# An antibody Fv against the helices and loop of a DUF1840 protein

A helical glutamate stood out at this site: in the starting model, the backbone of three consecutive CDR-H3 residues hydrogen-bonded to it. It belonged to the target, a DUF1840 domain-containing protein from Pseudomonadota. The structures and outcomes here all came from computing and assessing a predicted interface, and none was measured.

Target: MVTQFSCSSSSTFIVTKDLAPIIFKTIEKEALSEGIILNHEFDASLSALKKIAELDIQTDGNIPLSVRFYPLIQMINVAKSSNDKFILWKSLR

Starting Fv: VH: EVKLQQSGAELVKPGASVKLSCTASGFSITDSILHWVKQRPGQGLEWIGRIYAKKGSTKYDPKFQGKATITVDMYSNIAYLRLTSLTSEDTAVYYCGRILFVSGLDLWGAGTTVTVSS VL: DIELTQSPSSVPVTLGESVSISCRSSTSLSFGNGSSLLYWFLQRPGQSPQLLIYYISERASGVSDRFSGSGSGTDFTLRISRVEAGDFGVYYCLQKLRNPSTFGSGTKLEIK

Numbering is sequential along each chain rather than by an antibody scheme. The heavy chain met that glutamate, target Glu54, and its neighbours. Beyond a connecting loop, the light chain covered a second target helix bearing Ser66, Val67, Tyr70 and Pro71.

## CDR-H3 and the two helices

Trial 1 combined heavy-chain L100I/V102P with light-chain N33D. In CDR-H3, Leu100 lay against target Glu54, while Val102 touched target Lys50, Ala53 and Glu54 and bonded to the glutamate through its backbone. Light-chain Asn33 rested on target Pro71. Predicted affinity was far lower, with no reliable pose. Proline lacks an amide hydrogen, so it may have broken the backbone bond.

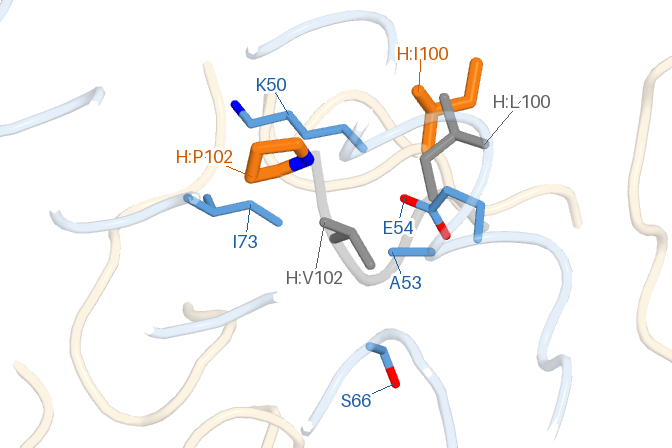
Heavy-chain L100I/V102P laid onto the earlier pose near target Lys50, Ala53 and Glu54, with old side chains gray, new ones orange and target residues blue. The close-ups each come from a single predicted structure, whose polar contacts are dashed; only those that persist from model to model count as bonds in the text.

Trial 2 joined heavy-chain L100I, beside target Glu54, to light-chain Y55Q/L97V. Light-chain Tyr55 bonded to the target's Ser66 backbone and leaned on its Tyr70; light-chain Leu97 grazed target Pro64 and Val67. The variant ranked lower than the start and could not be placed confidently, perhaps because glutamine could not replace the aromatic packing.

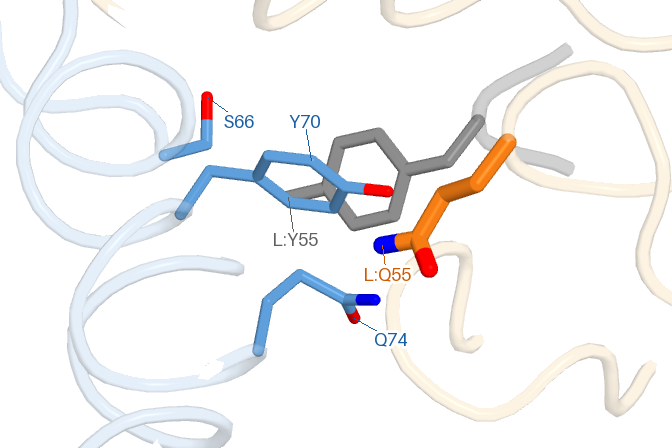
Light-chain Y55Q beside target Ser66, Tyr70 and Gln74.

In trial 3, heavy-chain R50H/V102K replaced a CDR-H2 arginine salt-bridged to target Asp56, along with the valine on the first helix. The calculation strongly disfavored the pair and left the pose uncertain. Histidine probably gave up the salt bridge, while lysine would have brought like charge near target Lys50.

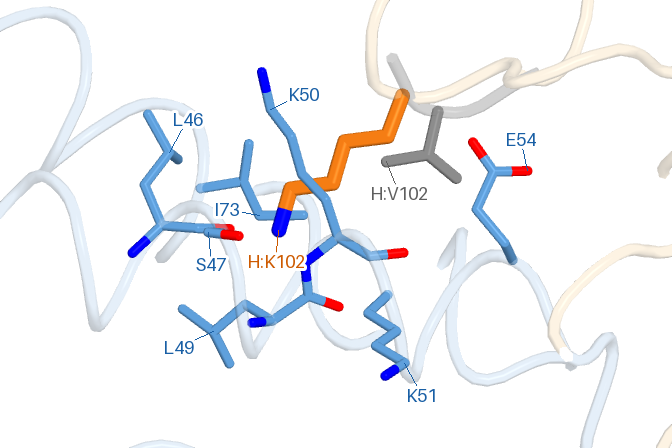
Heavy-chain V102K laid onto the earlier pose near target Lys50, Lys51 and Glu54.

## CDR-L1 and the surface around target Val67

Trial 4 made light-chain S35G/K96Y. Ser35 in CDR-L1 sat against target Tyr70, and Lys96 in CDR-L3 brushed target Asp56 and Pro64. The swaps were predicted to strengthen binding, and this design became the incumbent. Gly35 formed a backbone-to-backbone hydrogen bond with target Val67, whereas Tyr96 found no steady partner. Heavy-chain Val102 also reached target Ser66, and light-chain Arg98 bonded to the target's Asn62 backbone. Glycine plausibly let CDR-L1 settle closer, though neither swap was tested alone.

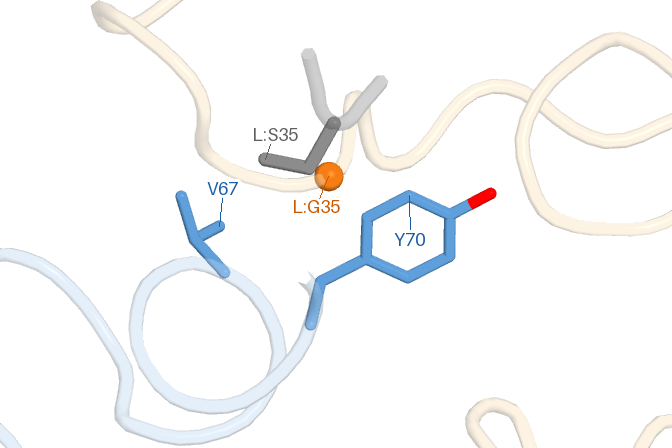
Light-chain S35G beside target Val67 and Tyr70.

Trial 5 paired heavy-chain I99N with light-chain N33W. The isoleucine only skimmed target Glu54, as the asparagine now did target Tyr70 and Pro71. This design ranked far below the incumbent. No dependable pose emerged to explain it, although tryptophan may have been too bulky beside the helix.

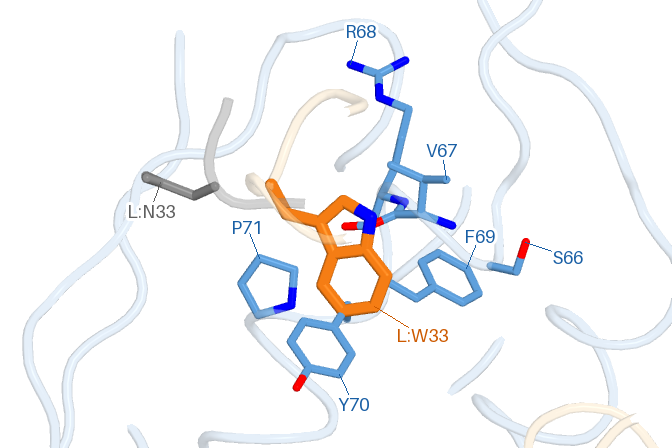
Light-chain N33W laid onto the earlier pose near target Val67, Tyr70 and Pro71.

Trial 6 brought heavy-chain V102Y and light-chain G34M. The valine sat among target Lys50, Ala53, Glu54 and Ser66; the glycine lightly touched target Val67, Tyr70 and Pro71. Predicted affinity fell sharply. Tyrosine added target Ile73 and a bond to the Ser66 backbone, and methionine lay against target Val67 and Pro71. However, the hydrogen bonds from light-chain Gly35 and Arg98 disappeared, as did light-chain Leu37's contact with target Ser66. The larger side chains seemed to gain contacts by displacing their neighbours.

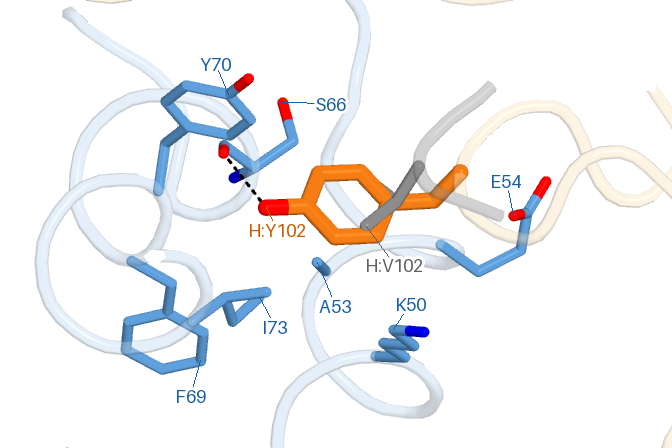
Heavy-chain V102Y among target Lys50, Glu54, Ser66 and Ile73.

## The flanks of the connecting loop

Trial 7 combined heavy-chain R50I/I99T with light-chain L97F. Arg50 by now had no steady contact, Ile99 grazed target Glu54, and Leu97 rested on target Pro64. The set was heavily disfavored by the calculation. Phenylalanine may have crowded the proline, but there was no trustworthy pose to confirm that.

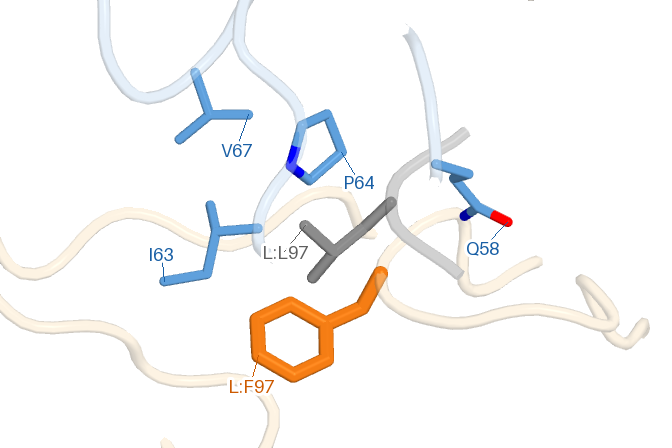
Light-chain L97F near target Gln58, Ile63, Pro64 and Val67.

Trial 8 made heavy-chain K59R and light-chain Y55F. The lysine just reached target Gln58, and the tyrosine held target Tyr70 and the Ser66 backbone. Binding was predicted to weaken greatly. Arginine gained a salt bridge to target Asp56, which light-chain Tyr96 also touched. Phenylalanine kept the ring packing but lost the Ser66 bond, and light-chain Gly35 lost its bond too. Together with trial 2, this suggested that the tyrosine hydroxyl helped position the light chain.

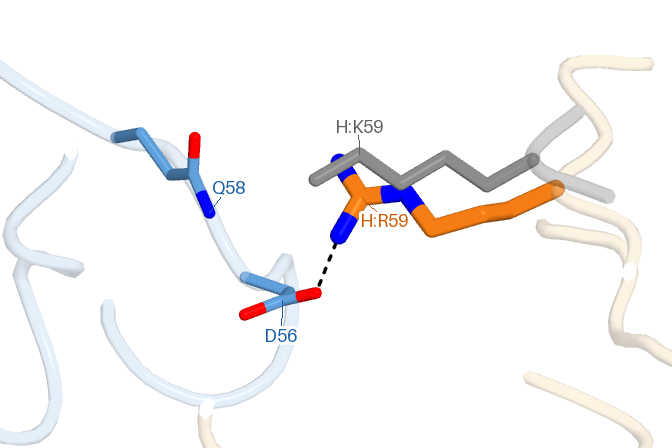
Heavy-chain K59R beside target Asp56 and Gln58.

In trial 9, heavy-chain I99T/L100Y changed two residues bordering target Glu54, and light-chain F31V replaced a ring lying on target Ile63 and Val67. The design ranked much lower and had no convincing pose. Valine was possibly too short to cover that hydrophobic patch.

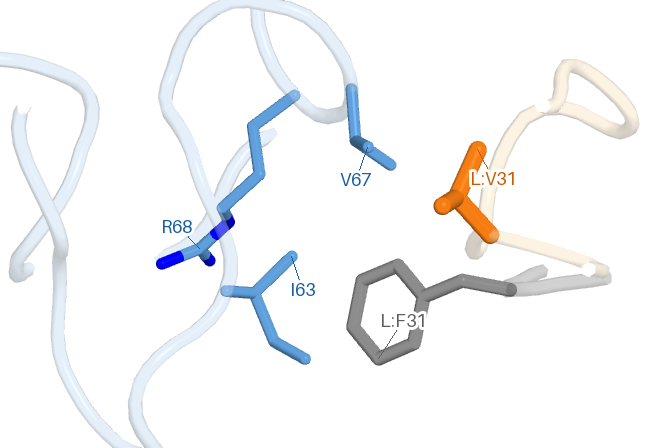
Light-chain F31V laid onto the earlier pose near target Ile63, Val67 and Arg68.

Trial 10 made heavy-chain I33T/F101N. Ile33 in CDR-H1 touched target Leu55, and the Phe101 backbone bonded to target Glu54. Computed affinity was far lower, and the placement was unreliable. Both swaps traded hydrophobic bulk for polar groups, which may have loosened packing around the first helix.

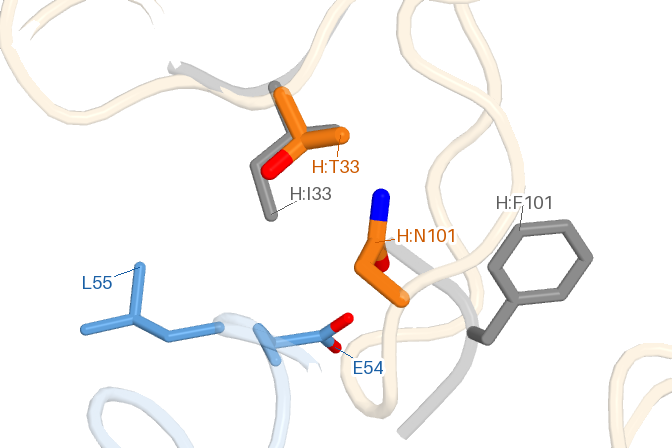
Heavy-chain I33T/F101N laid onto the earlier pose beside target Glu54 and Leu55.

Trial 11 put heavy-chain I33P at the contact with target Leu55 and light-chain F31L at the contact with target Ile63 and Val67. The calculation strongly disfavored them and settled on no clear pose. Both replacements were nonpolar, so shape or backbone geometry probably mattered as well as hydrophobicity.

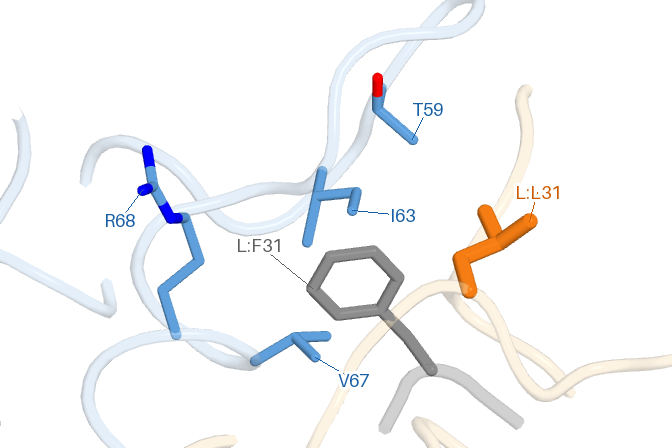
Light-chain F31L near target Thr59, Ile63, Val67 and Arg68.

## CDR-L2 at target Tyr70 and CDR-L3 at target Gln58

Trial 12 paired heavy-chain L105F with light-chain E58D. The leucine had no stable target contact, and the glutamate skimmed target Tyr70 and Gln74. Predicted affinity was higher, so both swaps were carried forward. Aspartate hydrogen-bonded to target Tyr70, while light-chain Asn33 and Tyr55 gained packing against target Pro71 and Ser66, respectively. Phenylalanine made no steady contact, so any contribution from it was presumably indirect.

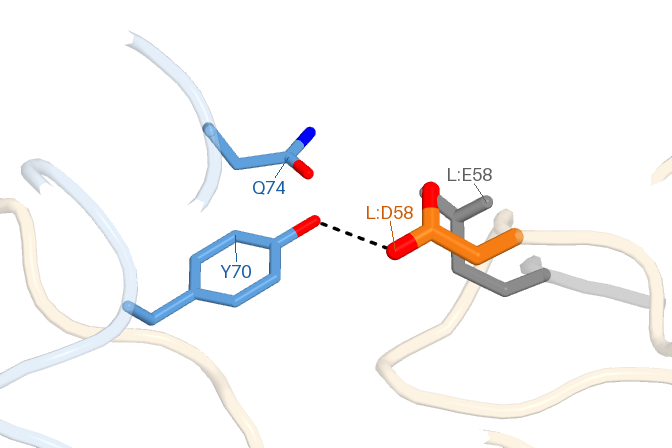
Light-chain E58D beside target Tyr70 and Gln74.

Trial 13 made light-chain D58E/Y96A/R98Q. Asp58 bonded to target Tyr70, Tyr96 now lay against target Ile57 and Gln58, and Arg98 bonded to the target backbone at Thr59 and Asn62. The variant ranked higher and became the incumbent.

The restored glutamate bonded to both target Tyr70 and Gln74. Alanine kept the contact with target Ile57 and paired backbones with target Gln58, while the new glutamine only brushed the loop. Heavy-chain Arg50 gained a bond to target Gln58, light-chain Leu37 reached target Ile57, and light-chain Leu97 paired backbones with target Thr59. Removing the tyrosine ring probably let the loop approach CDR-L3, although the three swaps shared the result.

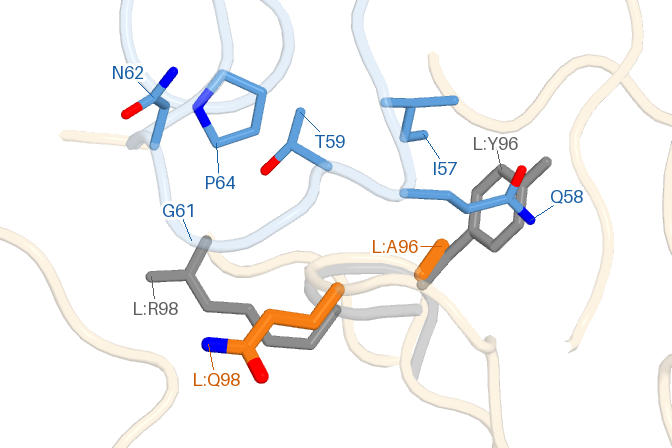
Light-chain Y96A/R98Q along target Ile57, Gln58, Thr59 and Asn62.

## The CDR-L1 turn

Trial 14 combined heavy-chain L100K with light-chain G34S. The leucine rested on target Glu54, and the glycine skirted target Val67, Tyr70 and Pro71. The pair was predicted to weaken binding substantially. Despite its complementary charge, lysine hardly reached Glu54. Serine pressed against Val67, while light-chain Asn33 lost its packing and Gly35 its backbone bond. Even a small side chain may have shifted the turn.

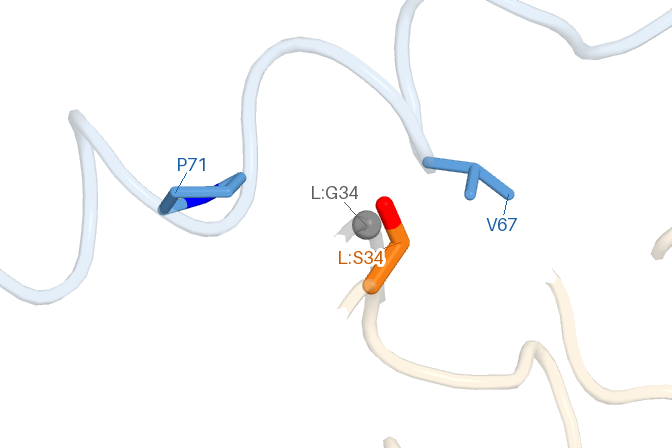
Light-chain G34S beside target Val67 and Pro71.

In trial 15, heavy-chain I33P replaced the isoleucine on target Glu54 and Leu55, and light-chain G35L replaced the glycine bonded to target Val67. The design ranked far lower, without a credible pose. Leucine could have blocked the close backbone approach, or proline could have distorted CDR-H1.

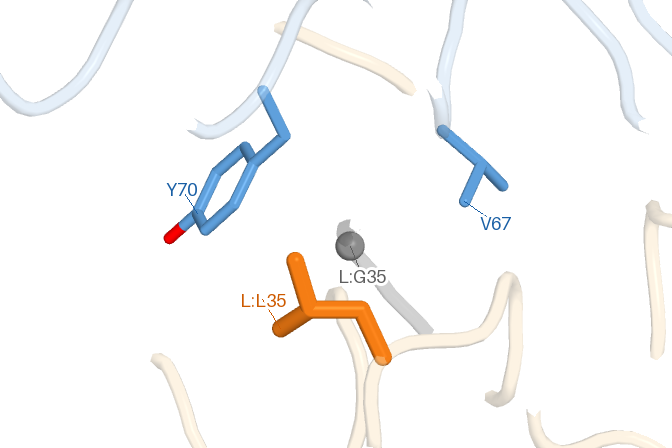
Light-chain G35L beside target Val67 and Tyr70.

Trial 16, light-chain G35N/L37A, changed the same glycine and a leucine spanning target Ile57, Ser66 and Val67. Predicted affinity dropped steeply, and the pose was unresolved. Asparagine may have constrained the turn, while alanine probably left a gap between the target's loop and helix.

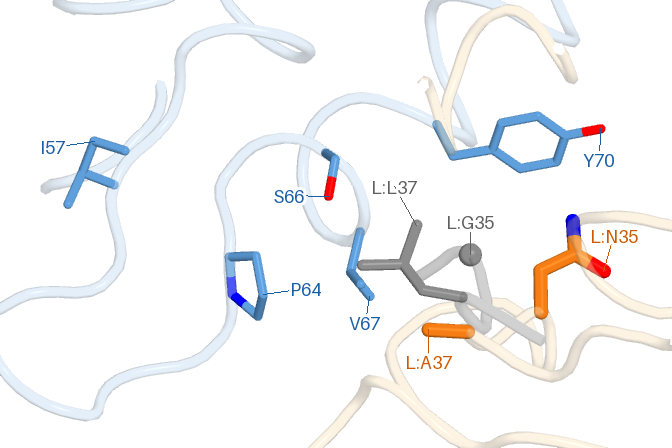
Light-chain G35N/L37A near target Ile57, Ser66, Val67 and Tyr70.

Trial 17 made light-chain G34S/S101N. Gly34 bordered the second helix, and Ser101 in CDR-L3 both touched and hydrogen-bonded to target Gln58. The calculation strongly disfavored the variant and gave no firm placement. Asparagine may have been too long for serine's niche, though a disturbed CDR-L1 was also plausible.

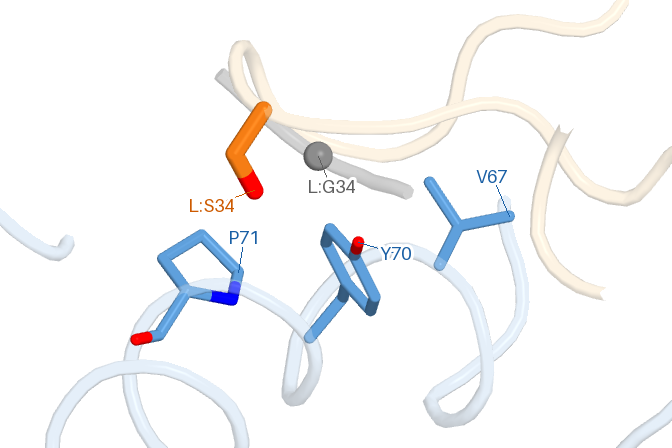
Light-chain G34S laid onto the earlier pose near target Val67, Tyr70 and Pro71.

Trial 18 joined heavy-chain K54R to light-chain G34S/E58D. The lysine had no steady partner, the glycine grazed the second helix, and the glutamate bonded to target Tyr70 and Gln74. This design ranked far beneath the incumbent. Arginine found no partner either, serine again met target Val67, and aspartate kept only the Tyr70 bond. Light-chain Asn33 and Ser101 lost their packing against target Pro71 and Gln58, respectively. G34S had now appeared in three large predicted losses, which made it a likely contributor, though it was never isolated.

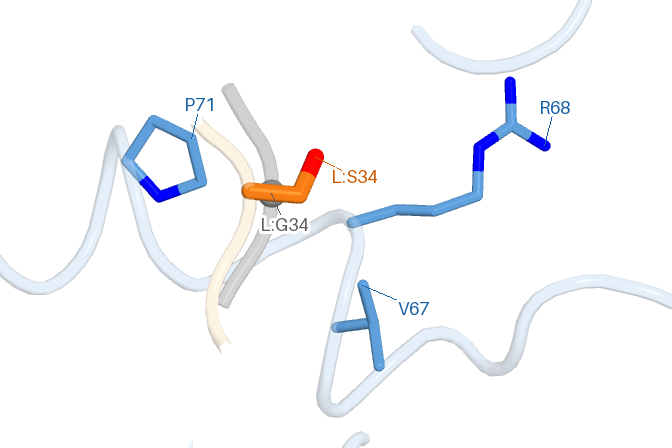
Light-chain G34S beside target Val67, Arg68 and Pro71.

## The whole interface

The best design came from trial 13 and differed from the start by heavy-chain L105F and light-chain S35G/K96A/R98Q. It ranked far higher than the starting Fv, and its interface was predicted with confidence.

Final Fv: VH: EVKLQQSGAELVKPGASVKLSCTASGFSITDSILHWVKQRPGQGLEWIGRIYAKKGSTKYDPKFQGKATITVDMYSNIAYLRLTSLTSEDTAVYYCGRILFVSGFDLWGAGTTVTVSS VL: DIELTQSPSSVPVTLGESVSISCRSSTSLSFGNGGSLLYWFLQRPGQSPQLLIYYISERASGVSDRFSGSGSGTDFTLRISRVEAGDFGVYYCLQALQNPSTFGSGTKLEIK

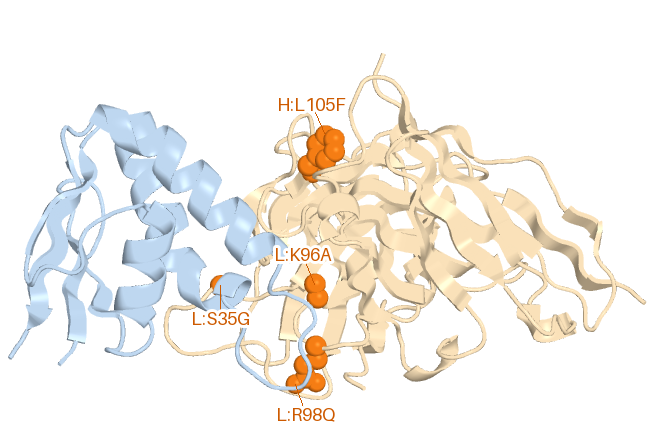
The final complex, with the target pale blue, the binder pale orange and side chains that differ from the start as orange spheres.

Because swaps always came in groups, preferences at single positions remained inferences. At the first helix, the predictions favored a CDR-H3 backbone bonded to target Glu54, with nonpolar support from heavy-chain Ile33, Leu100, Phe101 and a compact Val102. At the connecting loop, they favored a small light-chain Ala96, backbone pairing with target Gln58 and Thr59, and polar partners for that glutamine in heavy-chain Arg50 and light-chain Ser101.

At the second helix, they favored hydrophobic cover from light-chain Phe31 and Leu37, glycines at light-chain 34 and 35, both the ring and hydroxyl of light-chain Tyr55, and an acid at light-chain 58. They disfavored designs that added side chains to the glycine turn, trimmed the hydrophobic contacts, or put proline, charge or bulk at heavy-chain 102. New side-chain contacts did not compensate when hydrogen bonds to the backbone of this second helix were lost.